User: The target is a bacterial FCD domain-containing protein: VEPTLQDLNNLFDMREVLELHAAVLVSRMPEKDLSSLAGWADEIARAVREEDVRLYLEADRSYHRDLVAAAGNTLLTETVMGLRDKMR
The starting nanobody, numbered sequentially along its chain, is: QVQLVESGGGLVQAGGSLRLSCAASGRTSGLHVMGWFRQAPGKEREIVGAILGISGVTYYADSVRGRVTISRDYAQNTVYLQMNSLKPEDTAVYYCAASRSDFMFLAVKGGEFDYWGQGTQVTVSS

The predicted pose of the binder on its target:
Amino acid sequence: VEPTLQDLNNLFDMREVLELHAAVLVSRMPEKDLSSLAGWADEIARAVREEDVRLYLEADRSYHRDLVAAAGNTLLTETVMGLRDKMR
Amino acid sequence: QVQLVESGGGLVQAGGSLRLSCAASGRTSGLHVMGWFRQAPGKEREIVGAILGISGVTYYADSVRGRVTISRDYAQNTVYLQMNSLKPEDTAVYYCAASRSDFMFLAVKGGEFDYWGQGTQVTVSS
Repeated sequence: VEPTLQDLNNLFDMREVLELHAAVLVSRMPEKDLSSLAGWADEIARAVREEDVRLYLEADRSYHRDLVAAAGNTLLTETVMGLRDKMR
Repeated sequence: QVQLVESGGGLVQAGGSLRLSCAASGRTSGLHVMGWFRQAPGKEREIVGAILGISGVTYYADSVRGRVTISRDYAQNTVYLQMNSLKPEDTAVYYCAASRSDFMFLAVKGGEFDYWGQGTQVTVSS
């Protein structure tokens, strides 16, 4: 059974709340190594330029996993990644 | 249900700078990709660049790479296009666009944006 339009809207709403919260938590951290994010961002841009859909999907997922994980709350990370996987 | 309003266009001398703003209103939740396009007289509309949601990952077309920067003020639902070292060939109507899809690849390459602004004219004199 495929999700309805309402289901997709609900998923987007929840993702926005959780991802924003994670970003806020990360922004408050004085010392965090975010070098992996720069690497994944470069890969995303390259994948778009080269029209490599598989690389894009992998890099985008990894970027968001690392960003959310940097907040240090494993349940938050698992929840966000679960929601993102449902929207594939 | 989402309205995009561009501002900041105008006349500028070659070599100059200009910052465009795009304010989003309405049901702005879930606008994951926002971007800038431009269309010069007699030419097809082309992407200038795009920015992904909260993460801020950006993409820029080769024709403007190194001369433009896209940023987003999430709290104000506003995206900016800073353009530097402007050339006469940058003269165009600039459009803001937004998509609820978080698949930047498709939005950028396919031009599949859900919402579009009315455009703002940028004219670069020599």

Expert: All structures and binding effects here are predicted from computer-generated interfaces, not measured.

User: What does the binder mutation Leu31→Ile do in CDR1?

Expert: The starting design has no reliable pose, so Leu31 has no identifiable partners. Predicted binding is about the same, and the pose stays uncertain. The start remains the running best.

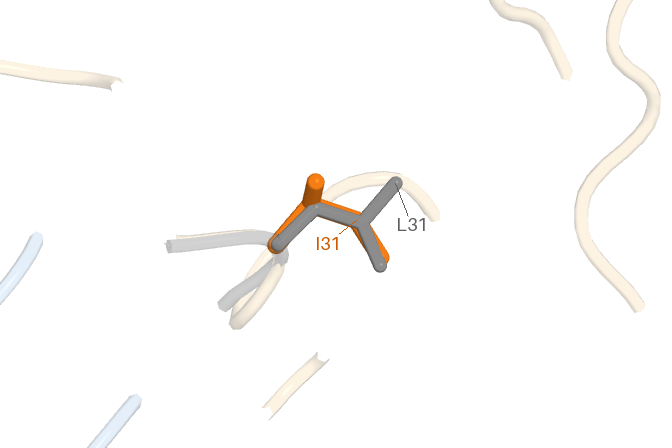
Leu31→Ile, with the old side chain gray and the new one orange; target residues, blue in close-ups, are too distant to appear. Here and below, any dashes link polar atoms that lie close in one sampled model; some don't hold up in repeat predictions, and the text doesn't count them.

User: What about Asp102→Trp in CDR3?

Expert: Asp102's partners are likewise unknown. Trading its charge for a bulky ring is disfavored by the calculation, with no dependable pose to explain why.

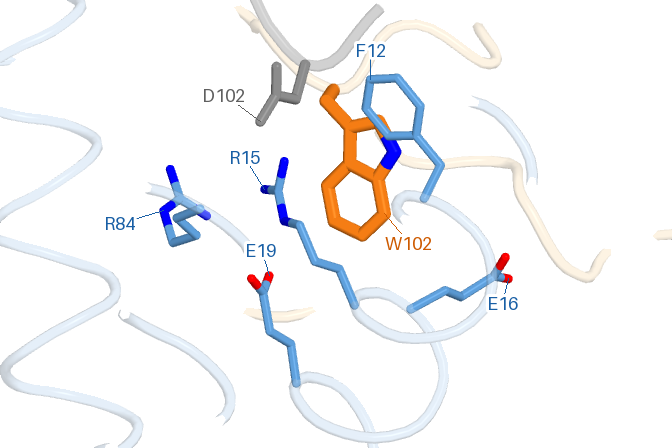
Asp102→Trp near target Phe12, Arg15 and Glu16.

User: And Tyr59→Pro in CDR2?

Expert: Tyr59 has no established contacts. Predicted binding is weaker, and the pose is still unresolved. Proline removes a backbone hydrogen-bond donor, which might disturb the binder itself.

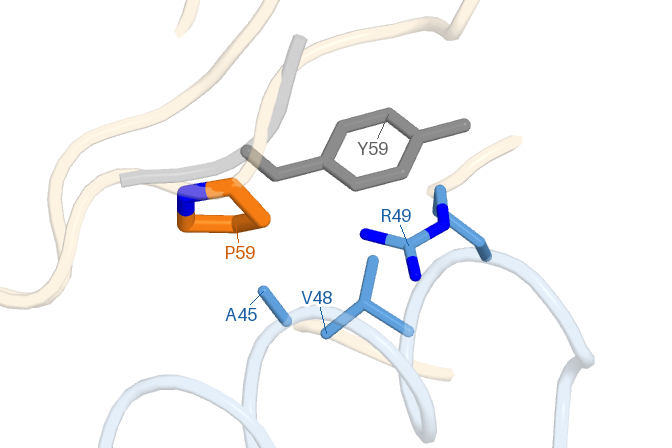
Tyr59→Pro near target Ala45, Val48 and Arg49.

User: Suppose Ser29→Lys in CDR1 joins Phe105→Leu and Lys109→Leu in CDR3?

Expert: None of the original residues can be placed against the target. The calculation disfavors the trio, and no single mutation can be blamed.

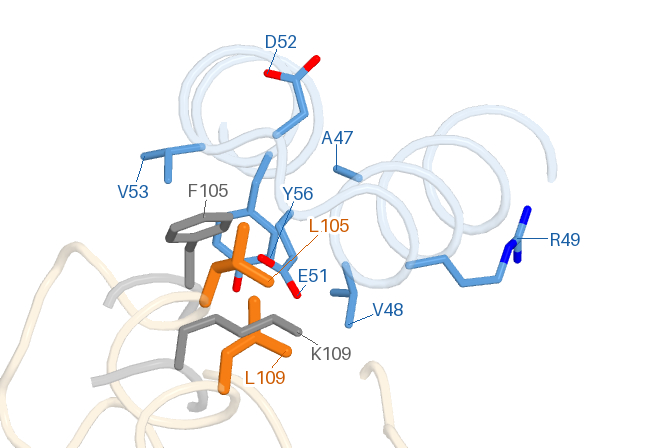
Phe105→Leu and Lys109→Leu near target Val48, Glu51 and Tyr56.

User: How do Gly30→Asp in CDR1, with Met104→Trp and Lys109→Ile in CDR3, fare?

Expert: These positions also lack known partners. Predicted binding weakens, and no credible pose emerges.

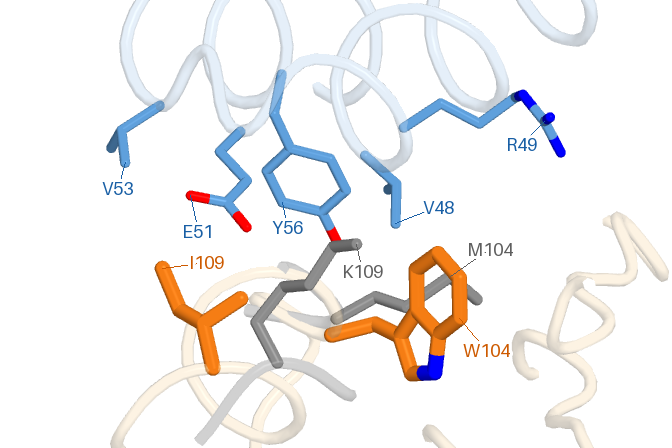
Met104→Trp and Lys109→Ile near target Val48, Arg49 and Tyr56.

User: What about Lys109→Asn alone?

Expert: Lys109's contacts are undefined. The shorter, neutral residue is disfavored by the calculation. Length or charge may matter here, though the uncertain pose cannot show which.

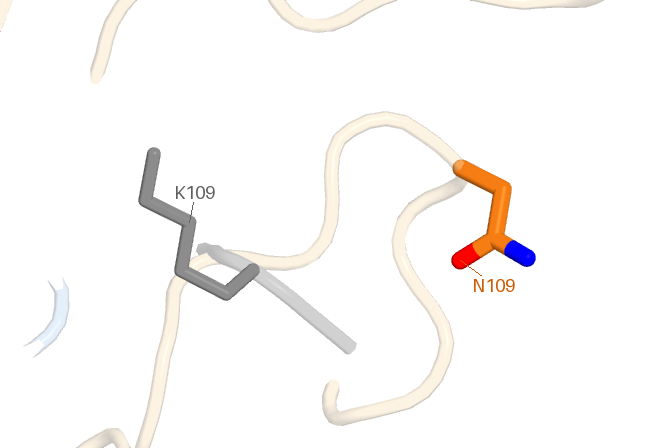
Lys109→Asn, with the old binder laid onto the new pose and no target residue close enough to draw.

User: And Ser55→Met in CDR2 with Phe105→Lys?

Expert: Neither original residue has assignable contacts. The pair gives weaker predicted binding, without a structural explanation.

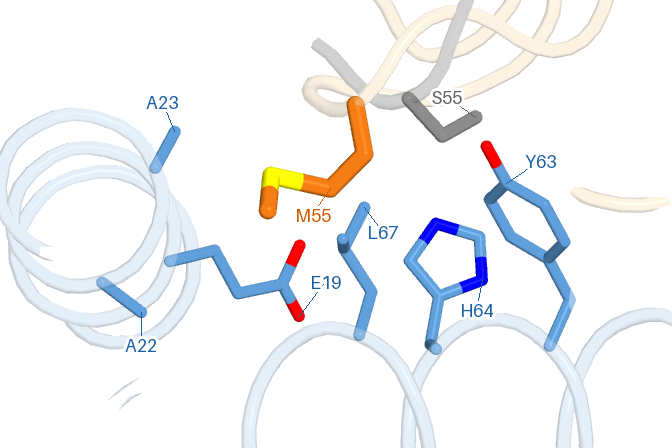
Ser55→Met near target Tyr63, His64 and Leu67.

User: What happens with Gly30→Asp, Tyr59→His and Lys109→Ile?

Expert: What these positions touch is again unknown. The calculation disfavors the combination, and the pose remains unsettled. Every replacement of Lys109 so far has accompanied a decline, though only asparagine was tested alone.

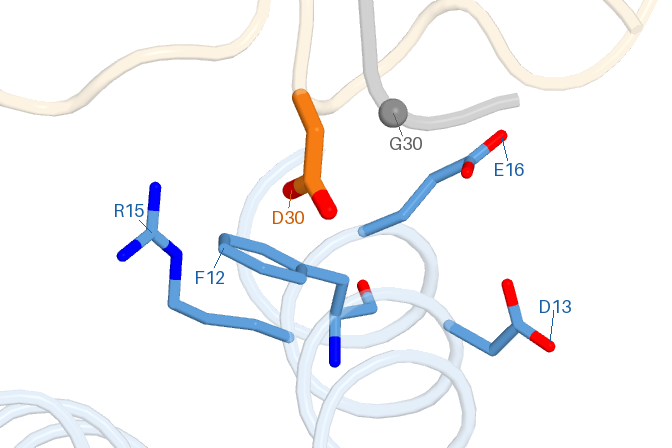
Gly30→Asp near target Asp13, Arg15 and Glu16.

User: How about Ser29→Phe and His32→Arg in CDR1, plus Ile54→Leu in CDR2?

Expert: The old residues have no trustworthy contacts. Predicted binding drops, with no reliable pose to separate the causes. The start is still the running best.

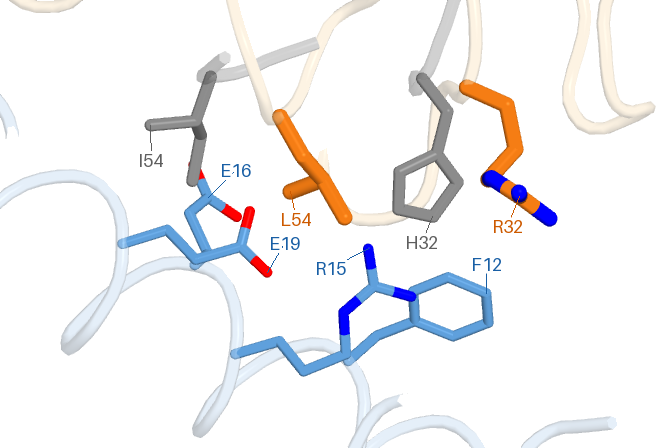
Ile54→Leu and His32→Arg near target Phe12, Glu16 and Glu19, with the old binder laid onto the new pose.

User: What about Ser29→Lys, Ser55→Thr and, in CDR3, Phe103→Lys?

Expert: All three begin without defined partners. This trial is favored by the calculation and becomes the running best. A pose now emerges: Lys29 forms a salt bridge with target Asp13, and Lys103 rests against target Tyr56. Thr55 nestles against the target's Tyr63, His64 and Leu67, with a backbone hydrogen bond to Tyr63 and another hydrogen bond to His64. Threonine's methyl and hydroxyl plausibly suit this partly polar patch, but the three mutations share the credit.

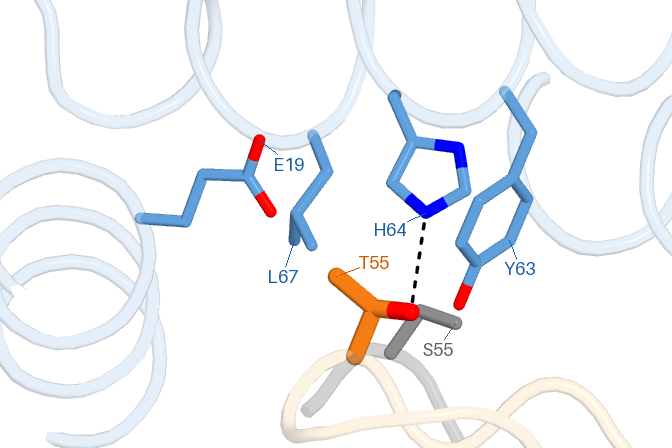
Ser55→Thr near target Tyr63, His64 and Leu67.

User: What does Leu31→Ile do on this background?

Expert: Leu31 makes no consistent contact with the target. Predicted binding hardly changes, so leucine stays. Isoleucine finds no lasting partner either, which probably explains the indifference.

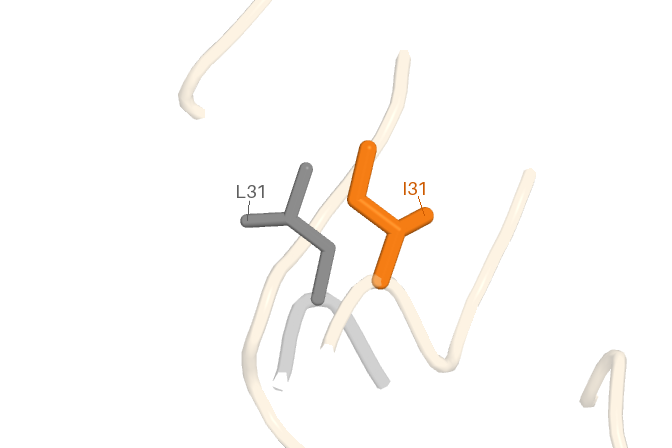
Leu31→Ile, with no target residue within drawing range.

User: And Phe105→Leu by itself?

Expert: Phe105 lies against the target's Val48, Glu51, Val53 and Tyr56. The modelled interface improves, giving a new running best. Leucine keeps those same partners, while binder Met104 gains contact with target Val48 and binder Lys109 with target Arg49. Thr55 loses its backbone hydrogen bond to target Tyr63.

A smaller hydrophobic side chain may let CDR3 settle closer to this largely nonpolar patch. The same mutation appeared in a disfavored trio earlier, so its value seems to depend on the residues around it.

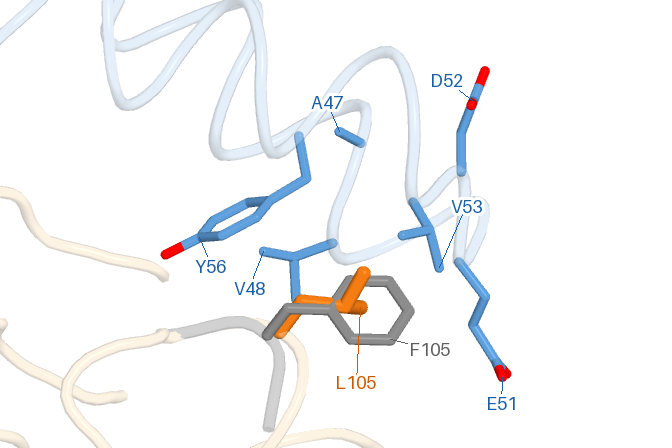
Phe105→Leu near target Val48, Glu51, Val53 and Tyr56.

User: With Leu105 in place, what comes of Leu31→Ile?

Expert: Leu31 still has no regular partner. The calculation is essentially indifferent, and Ile31 makes no stable contact. The running best keeps leucine.

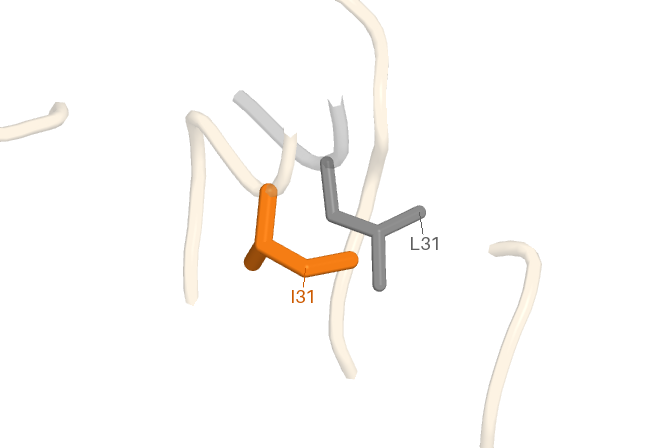
Leu31→Ile, with no target residue near enough to show.

User: What about Lys29→Phe together with Lys103→Asp?

Expert: Lys29 holds the salt bridge to target Asp13, and Lys103 touches target Tyr56 and Leu57. Predicted binding is stronger, and both mutations are carried forward. Yet Phe29 has no persistent contact, and Asp103 only grazes Tyr56.

The gains lie elsewhere: binder Thr28 hydrogen-bonds to target Glu16, and binder Leu31 now meets target Phe12 and Arg15. Meanwhile Thr55 loses its hydrogen bond to target His64 and its contact with Leu67, and binder Val57 leaves target Tyr63. Giving up the salt bridge may let CDR1 sit more snugly, though neither mutation is isolated.

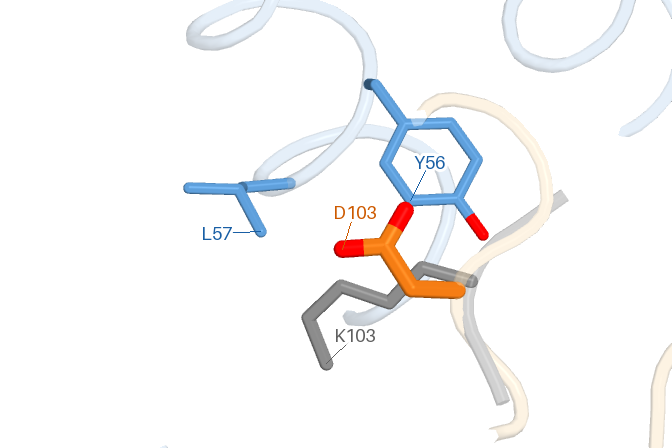
Lys103→Asp near target Tyr56 and Leu57.

User: And Leu52→Ile in CDR2?

Expert: Leu52 only brushes the target's Ile44, Tyr56 and Asp60. The calculation favors the change, making this the running best. Ile52 itself has no steady partner. Binder Val57 regains target Tyr63 but leaves Ala45, and binder Asp102 loses a backbone hydrogen bond to target Tyr56. These contacts do not clearly explain the gain; isoleucine's branching near the backbone might help shape the loop.

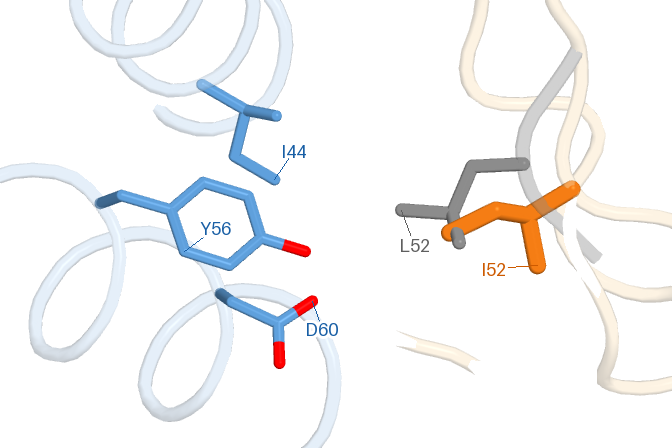
Leu52→Ile near target Ile44, Tyr56 and Asp60.

User: What happens with His32→Gln and Ile54→Leu?

Expert: His32 sits against target Phe12, and Ile54 against target Glu16, Glu19 and Leu20. The modelled interface deteriorates sharply, so neither mutation is kept. There is no longer a reliable pose. Glutamine lacks histidine's ring and leucine branches differently from isoleucine, so either could spoil a close fit. The earlier trial changing both positions was also disfavored, but neither has been changed alone.

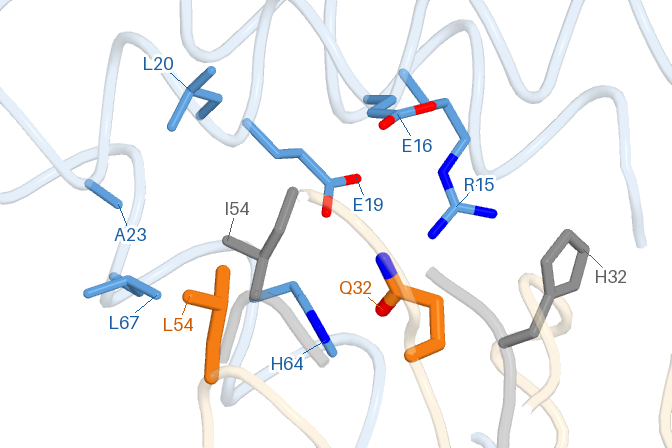
Ile54→Leu and His32→Gln near target Glu16, Glu19 and Leu20.

User: Which design is best overall?

Expert: The one reached with Leu52→Ile, which differs from the start by Ser29→Phe, Leu52→Ile, Ser55→Thr, Phe103→Asp and Phe105→Leu. Its predicted binding is far stronger than the start's, with moderate confidence in the interface.

Its sequence is: QVQLVESGGGLVQAGGSLRLSCAASGRTFGLHVMGWFRQAPGKEREIVGAIIGITGVTYYADSVRGRVTISRDYAQNTVYLQMNSLKPEDTAVYYCAASRSDDMLLAVKGGEFDYWGQGTQVTVSS

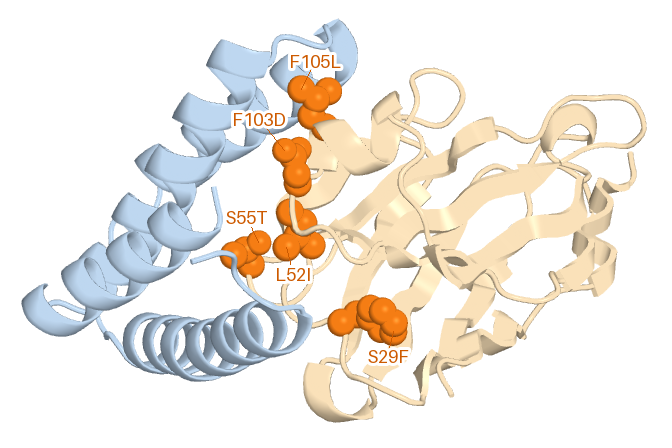
The final complex, with the target pale blue, the binder pale orange and side chains that differ from the start as orange spheres.

User: What does this target want from a binder?

Expert: The predictions favor covering two mostly helical patches. On the first, binder Leu31, His32 and Ile54 supply nonpolar or ring surfaces to the target's Phe12, Leu20 and neighboring charged side chains. Polar partners complete it: binder Thr28 and Tyr74 hydrogen-bond to target Glu16, and binder Asp102 forms a salt bridge with target Arg15. Nearby, small branched residues, binder Thr55 and Val57, meet target Tyr63.

On the second patch, around target Val48, Val53 and Tyr56, the predictions favor hydrophobic CDR3 side chains: Met104, Val108 and Leu105, where leucine is preferred to phenylalanine. Binder Tyr59 and the long Lys109 cover target Val48 and Arg49. Many of these roles rest on modelled contacts alone.

The calculations argue against tryptophan at binder position 102, proline at 59, asparagine at 109, and replacing His32 and Ile54 together. They favor isoleucine at 52 despite its lack of steady contact, and do not require a salt bridge to target Asp13.